Researcher: The target is the Lsr2 protein from Pseudonocardiaceae, possibly just one domain of it. Which site does the binder address?

Modeller: A stretch of strand near the target's N-terminus, together with helices and loops toward its C-terminus. All structures and binding outcomes here are computational estimates, and none has been measured.

Researcher: The target sequence is: MAFTMEFTSTVHGVTYALTASPTSLELLGAAENGDIVAEGTIKLPPGGATEAAGLVRQALATIAIFEGKARPRVANSHARWTPDDDASLREDWLAQPSSTPATTSIRELAKSRGRSPAAIRARLGRIGCDPDVAGRLLTPETAELLGRDAIAGASVSQQSK

The starting minibinder, with two helices and a strand, is: MKMTEKKKAALKRAAKLLAEEMLDEFGIDAEGFSVRPTFEDPSDAENFRKGFDAGVREFRRRR

Co-folded model of the target and the binder:
């Protein structure tokens, strides 16, 4: 329950460190010369991270659009996945024999849908499928950790009213 | 209720999927993309880190 995660990434010469806990996010970005070029702190009430994440993401995406720096790859990838696309992908995945190597199935699905294999893998996980085992859903434990037990097959976490 | 052993095994897998999704969703060309988790049980942090690093490698392999 108590935890901290520090994510580090370097993008265009700026090293970002984001330190996350259940109640706070602390961002620091340093240029190659050591100058701090990004910083901020968000304090959250318990359980507030899910709501805040959506709002912050949308706000940043909006800023990028107005600055003419929108990232079409990310936006296009998600903007083009409709509920019908997800349902079709899930159906095709569940029809795959488990004896087929997952990489083979993913490659074929990528070809037929005009997507990269990386995009297919990421989407399978988001819709509750296990991209490492053809035809399989995520285990209940994995789905629960990722917050995907609300997607089809998520009834394993039974709660009485 | 805790399913400690099953949840521990699932941490590694969940972290792998999370890393792949973060890289795909945000378009991060993340040379040096990494995580340093801290959990109450250090073995959970190590499993998360190993899974996360495996996800980064999987994503980069496929470009």
């Amino acid at each position: 329950m108590a935890f901290t995660m520090e994510f580090t990434s370097t993008v265009h010469g700026v090293t970002y460190a984001l330190t996350a806990s259940p109640t706070s996010l602390e961002l620091l970005g340093a240029a190659e010369n050591g100058d701090i070029v990004a910083e901020g702190t968000i304090k959250l009430p318990p359980g507030g991270a899910t709501e805040a994440a959506g709002l912050v993401r949308q706000a940043l995406a909006t800023i990028a659009i107005f600055e003419g720096k929108a990232r079409p790859r990310v936006a296009n990838s998600h903007a083009r996945w409709t509920p019908d696309d997800d349902a079709s992908l899930r159906e095709d995945w569940l029809a795959q024999p488990s004896s087929t190597p997952a990489t083979t199935s993913i490659r074929e699905l990528a070809k037929s849908r005009g997507r990269s294999p990386a995009a297919i893998r990421a989407r399978l996980g988001r819709i509750g499928c296990d991209p490492d085992v053809a035809g399989r859903l995520l285990t209940p434990e994995t789905a629960e950790l990722l917050g995907r037990d609300a997607i089809a097959g998520a009834s394993v976490s039974q709660q009485s009213k | 209720m805790k399913m400690t052993e099953k949840k521990k095994a699932a941490l590694k897998r969940a972290a792998k999927l999370l890393a792949e999704e973060m890289l795909d969703e945000f378009g991060i060309d993340a040379e040096g993309f990494s995580v340093r988790p801290t959990f109450e049980d250090p073995s959970d942090a190590e499993n998360f880190r190993k899974g996360f690093d495996a996800g980064v490698r999987e994503f980069r392999r496929r470009r």

Each step edits the parent, the best binder so far, and is compared with it. What's the likely effect of p.Met22Val + p.Glu25Ser + p.Val35Leu?

Modeller: Likely a loss in binding. In the parent, binder Met22 and Val35 both rest against target Phe7, while Glu25 only grazes the target. The variant has no reliable placement. Reshaping the hydrophobic cover around that ring may be the cost, but the edits can't be separated.

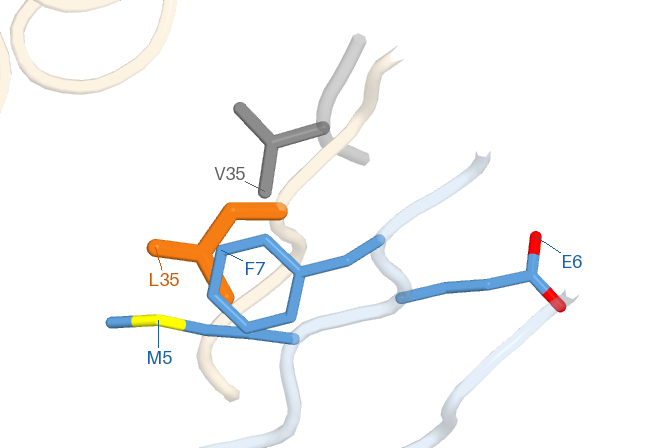
The p.Val35Leu edit, overlaid on the parent's pose near target Met5, Glu6 and Phe7, with the old side chain gray, the new one orange and target residues blue. Only one of the repeated predictions is pictured each time, with dashes for its possible hydrogen bonds; the description keeps to bonds found in a majority of the models.

Researcher: Is binding preserved with p.Gly32Tyr + p.Pro37Leu + p.Phe59Glu?

Modeller: No, it's predicted to fall sharply. Binder Gly32 and Pro37 lie on the strand with little target contact, and Phe59, in the second helix, leans on target Ala118. Putting a charge on that nonpolar contact could hurt, as could the bulkier strand, but the resulting pose is too uncertain to say.

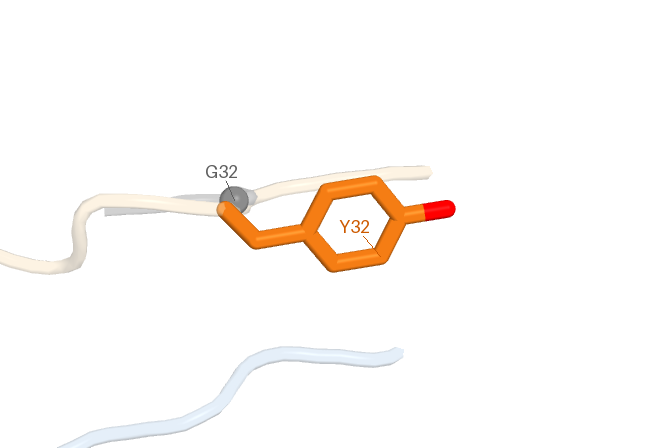
The p.Gly32Tyr edit, with no target residue near enough to draw.

Researcher: Predict the outcome of p.Glu20Lys on complex formation.

Modeller: It's predicted to be disfavoured. Glu20, in the binder's first helix, forms a salt bridge with target Arg121. Lysine pairs with target Asp132 instead, and binder Arg62 loses its contact with Arg121. The original pairing seems the more valuable.

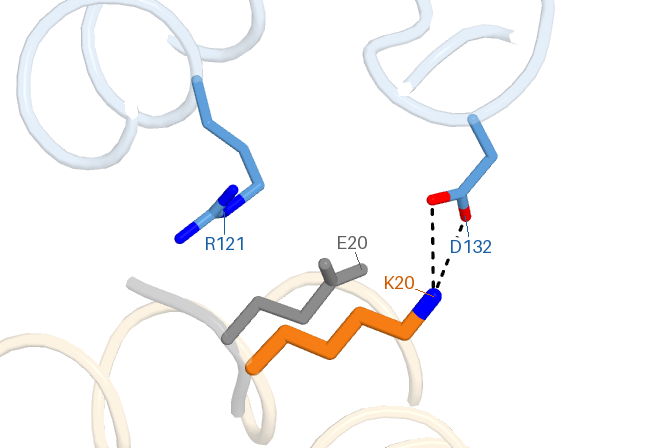
The p.Glu20Lys edit with target Arg121 and Asp132.

Researcher: Is it true that p.Glu21Tyr + p.Asp29Gln + p.Thr38Asp would leave binding unaffected?

Modeller: No, predicted binding drops steeply, with no dependable pose. Binder Glu21 touches target Ala122 and pairs with target Arg148, a salt bridge tyrosine can't make. Binder Asp29 is a peripheral loop residue, while Thr38 hydrogen-bonds through its backbone to target Thr4, and aspartate suits strands poorly. Any of these edits could contribute.

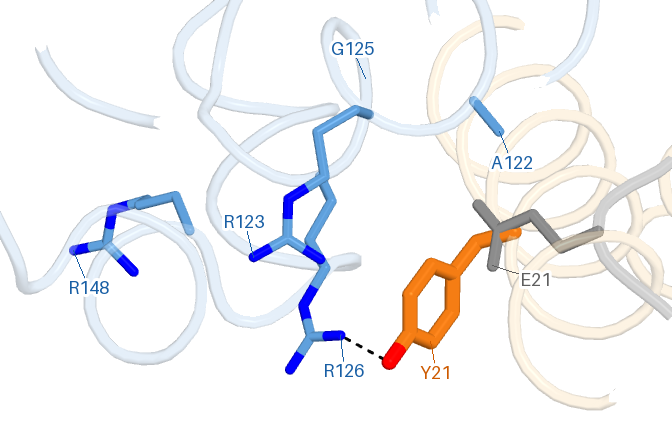
The p.Glu21Tyr edit with target Ala122, Arg123, Gly125, Arg126 and Arg148.

Researcher: What's the likely effect of p.Ala14Gln?

Modeller: Likely a loss in binding. Ala14, in the binder's first helix, nestles against target Leu145 and Leu146. With glutamine the placement becomes uncertain, which suggests a longer, polar side chain fits that tight spot badly.

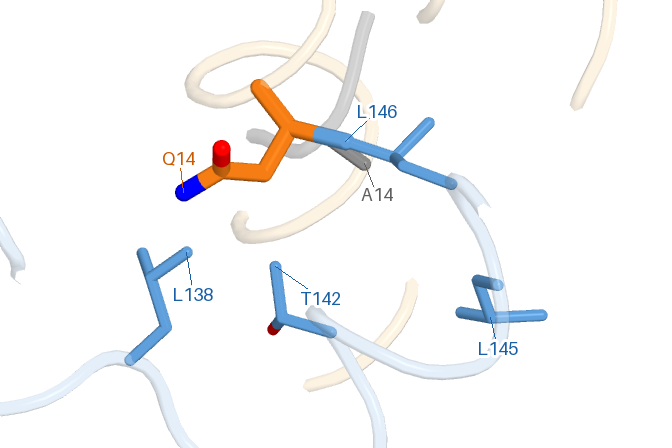
The p.Ala14Gln edit with target Leu138, Thr142, Leu145 and Leu146.

Researcher: Is binding preserved with p.Glu58Gln?

Modeller: Preserved and predicted to improve, so this becomes the parent. In the binder's second helix, glutamine still lies against target Arg121 but gives up glutamate's salt bridge. Meanwhile binder Arg62 no longer sits near that like charge, and binder Lys6 gains a salt bridge with target Glu141. Those shifts may outweigh the lost pairing.

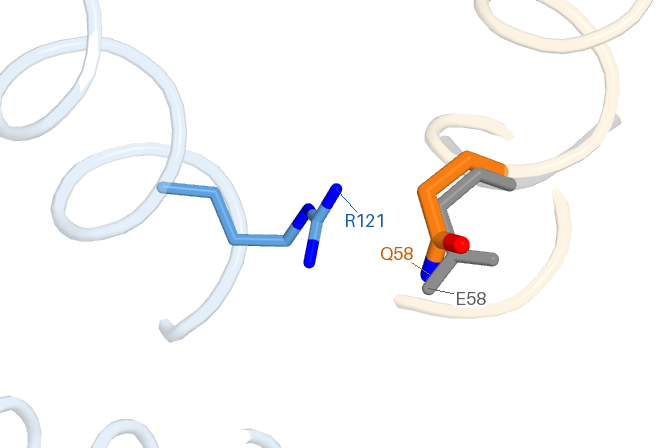
The p.Glu58Gln edit with target Arg121.

Researcher: Predict the outcome of p.Phe48Lys on complex formation.

Modeller: It's predicted to be strongly disfavoured. Phe48, in the binder's second helix, covers target Met5, and the lysine variant finds no trustworthy pose. A charged side chain probably can't replace that hydrophobic ring.

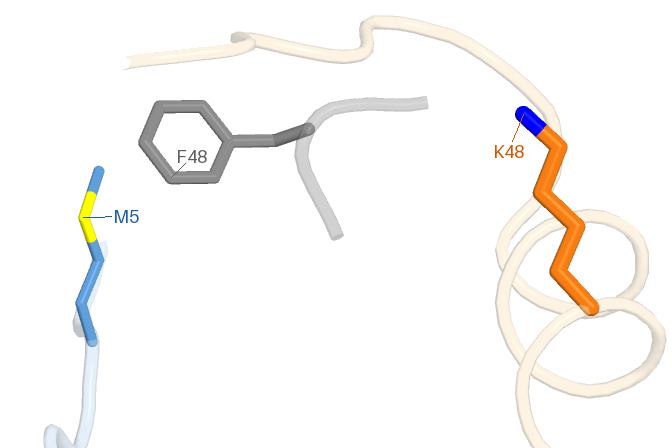
The p.Phe48Lys edit, overlaid on the parent's pose beside target Met5.

Researcher: Is it true that p.Ala14Leu would leave binding unaffected?

Modeller: No, predicted binding drops a long way. Leucine keeps target Leu146 but loses Leu145. Binder Leu11 and Leu17 also lose their hold on those leucines, and binder Lys6 its salt bridge. Since polar and hydrophobic replacements both fare badly, size is the likely problem: extra bulk may wedge the helix away.

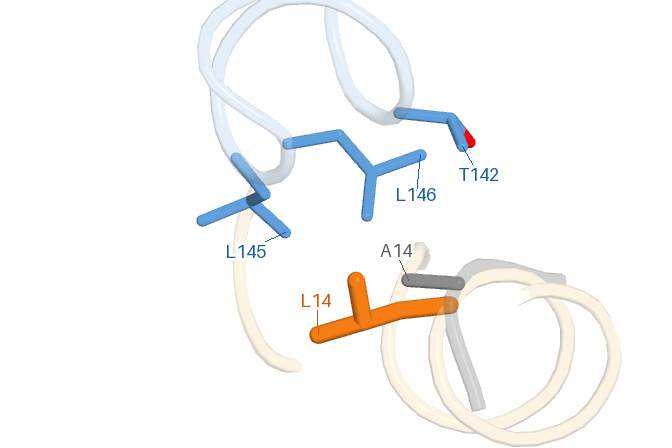
The p.Ala14Leu edit with target Thr142, Leu145 and Leu146.

Researcher: What's the likely effect of p.Arg36Lys?

Modeller: Likely no real change, so the parent stays. This binder strand position loses its salt bridge and side-chain contact with target Glu6 but keeps the backbone hydrogen bond, which appears to matter more.

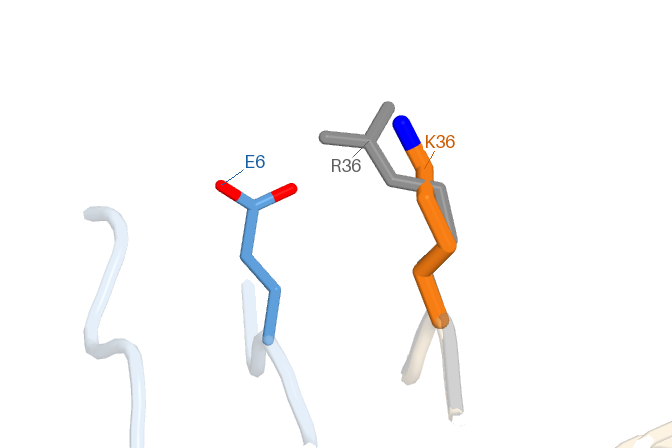
The p.Arg36Lys edit with target Glu6.

Researcher: Is binding preserved with p.Glu25Pro?

Modeller: No, it's predicted to be greatly reduced. Binder Glu25 only brushes target Arg126, and proline makes no lasting contact. However, binder Glu21 and Asp24 both leave target Ala122, and binder Lys6 loses its salt bridge. Proline lacks the backbone NH a helix needs, so it probably distorts the first helix.

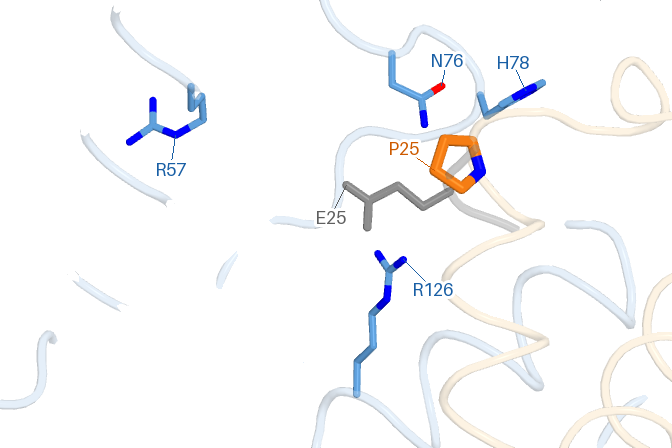
The p.Glu25Pro edit with target Arg57, Asn76, His78 and Arg126.

Researcher: Predict the outcome of p.Arg13Lys on complex formation.

Modeller: It's predicted to be favoured, and the edit is carried forward. In the binder's first helix, lysine keeps arginine's salt bridges to target Asp130 and Asp132 and its contact with Thr142, shedding only some packing against Asp132. Positive charge suits this acidic loop, but the contacts don't explain lysine's advantage.

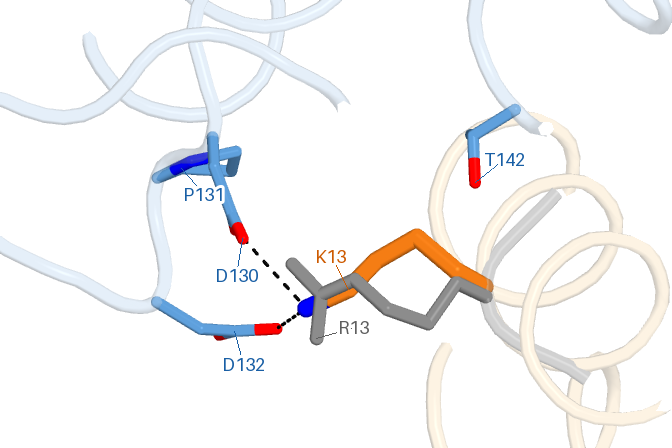
The p.Arg13Lys edit with target Asp130, Pro131, Asp132 and Thr142.

Researcher: Is it true that p.Glu21Asp would leave binding unaffected?

Modeller: No, binding is expected to drop. Binder Glu21 touches target Ala122 and Arg126, hydrogen-bonds to Arg126 and pairs with Arg148. Aspartate forms salt bridges with both arginines, yet loses Ala122 and the hydrogen bond. Glutamate's reach seems to matter as well as its charge.

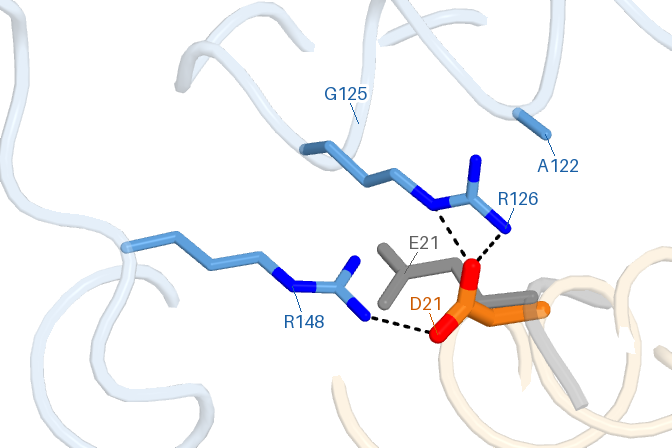
The p.Glu21Asp edit with target Ala122, Gly125, Arg126 and Arg148.

Researcher: What's the likely effect of p.Lys13Glu + p.Glu21Asp + p.Gln58Glu?

Modeller: Likely a large loss in binding. Binder Glu13 hydrogen-bonds to target Thr142 but faces Asp130 and Asp132 with a like charge. Binder Asp21 again loses target Ala122, and Glu58 regains its bridge to target Arg121. Repulsion plausibly contributes, though the other two edits also install residues that fared worse earlier.

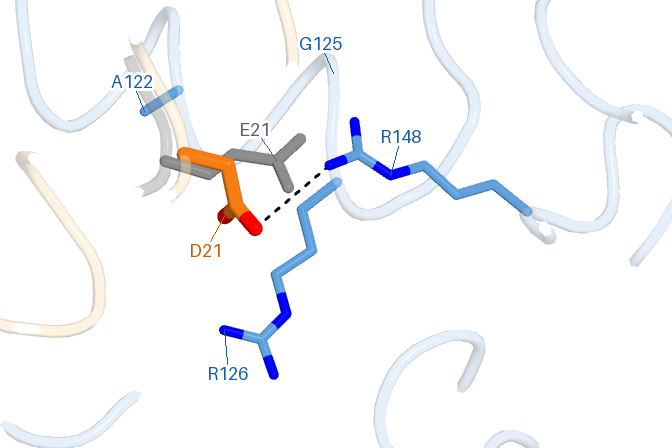
The p.Glu21Asp edit from this combination, with target Ala122, Gly125, Arg126 and Arg148.

Researcher: Is binding preserved with p.Gly32Thr?

Modeller: Yes, predicted binding is essentially preserved, and the parent stays. Threonine on the binder's strand keeps glycine's hydrogen bond to target Ser9 and adds backbone and side-chain bonds to Thr10, which binder Glu31 now touches too. The contacts don't reveal why this brings no clear gain.

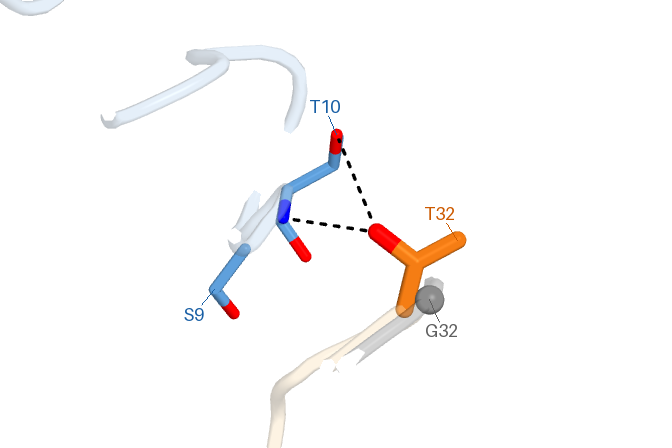
The p.Gly32Thr edit with target Ser9 and Thr10.

Researcher: Predict the outcome of p.Gly32Thr + p.Phe33Leu + p.Arg62Asp on complex formation.

Modeller: It's predicted to be favoured, and all three edits enter the parent. Binder Thr32 again bonds to target Thr10, while Leu33 largely gives up phenylalanine's contact with target Ser9. At the end of the binder's second helix, Arg62 has no stable partner, whereas Asp62 touches target Pro117 and Ala118, bonds to Ala118's backbone and pairs with Arg121. Binder Asp29 also reaches target His12. The charge reversal is an appealing explanation, since threonine alone changes little, but it isn't isolated.

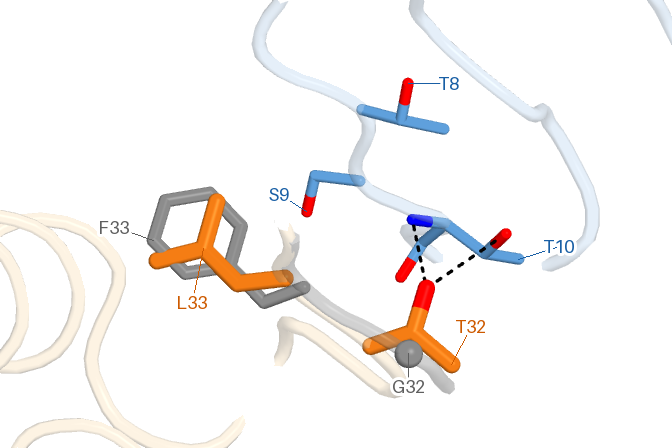
The p.Gly32Thr + p.Phe33Leu edits with target Thr8, Ser9 and Thr10.

Researcher: Is it true that p.Glu21Asp + p.Thr32Gly + p.Ser34Thr would leave binding unaffected?

Modeller: No, predicted binding drops. Binder Asp21 once more loses target Ala122, Gly32 gives up the hydrogen bonds to target Ser9 and Thr10, and Thr34 keeps serine's backbone bond to target Thr8. Asp21 is unfavourable alone, so the loss needn't come from the strand.

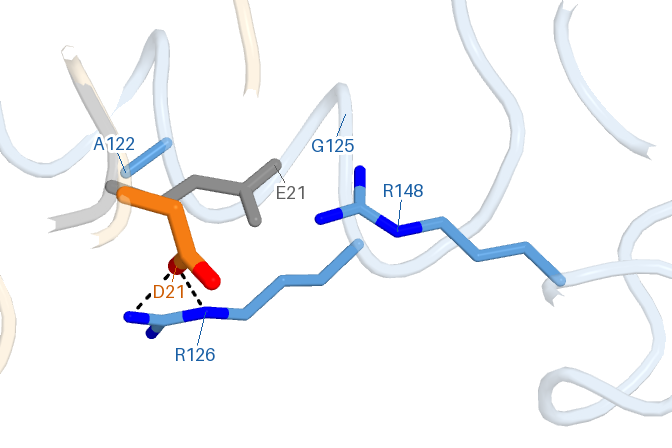
The p.Glu21Asp edit from this combination, beside target Ala122, Gly125, Arg126 and Arg148.

Researcher: What's the likely effect of p.Lys16Arg?

Modeller: Likely a loss in binding. In the binder's first helix, either residue pairs with target Asp132 while sitting near the like-charged target Arg121. The contacts leave the difference unexplained.

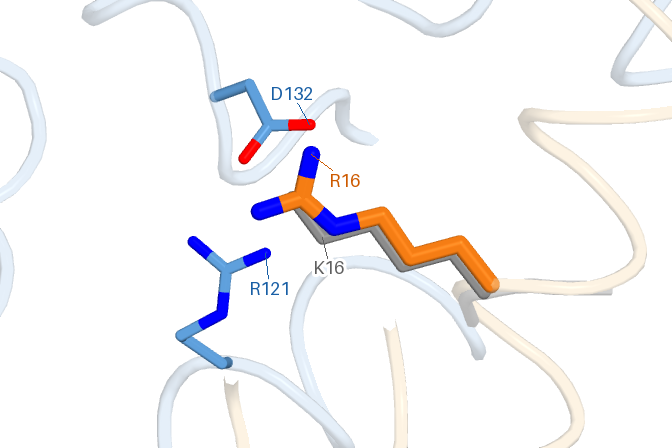
The p.Lys16Arg edit with target Arg121 and Asp132.

Researcher: Which design comes out best overall?

Modeller: The one carrying p.Arg13Lys + p.Gly32Thr + p.Phe33Leu + p.Glu58Gln + p.Arg62Asp. It's predicted to bind far better than the start, with a confidently modelled interface.

Its sequence is: MKMTEKKKAALKKAAKLLAEEMLDEFGIDAETLSVRPTFEDPSDAENFRKGFDAGVRQFRRDR

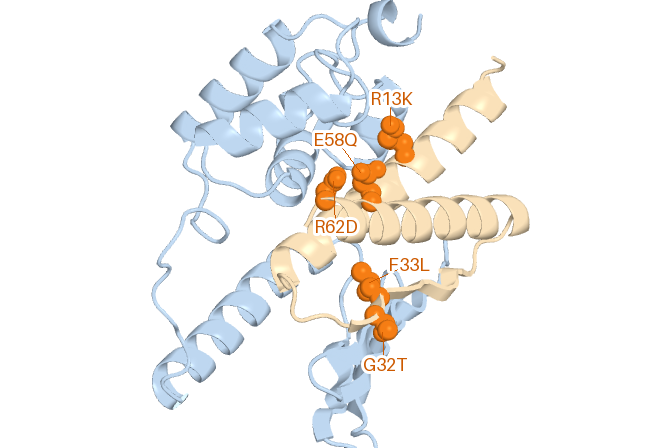
The whole final complex, with the target pale blue, the binder pale orange and side chains that differ from the start as orange spheres.

Researcher: So what does this target want from a binder?

Modeller: The predictions favour a binder strand whose backbone pairs with target Thr4, Glu6, Thr8 and Thr10. Beside it, hydrophobic binder residues Met22, Val35, Phe39, Phe48 and Phe52 cover target Phe3, Met5 and Phe7, although only Phe48 is tested alone. In the first helix, they favour a small Ala14, flanked by leucines, against target Leu145 and Leu146.

They also favour matched charges: binder Lys13 and Lys16 at the target's Asp130 and Asp132 loop, binder Glu20 toward target Arg121, and a full-length binder Glu21 toward target Arg148. Near target Arg121, they prefer a neutral binder Gln58 and, less certainly, an acidic Asp62.

They argue against bulk at binder position 14, proline at 25, lysine at 20 or 48, and aspartate at 21. Even swapping lysine and arginine can matter here, and an added salt bridge or hydrogen bond doesn't guarantee better predicted binding.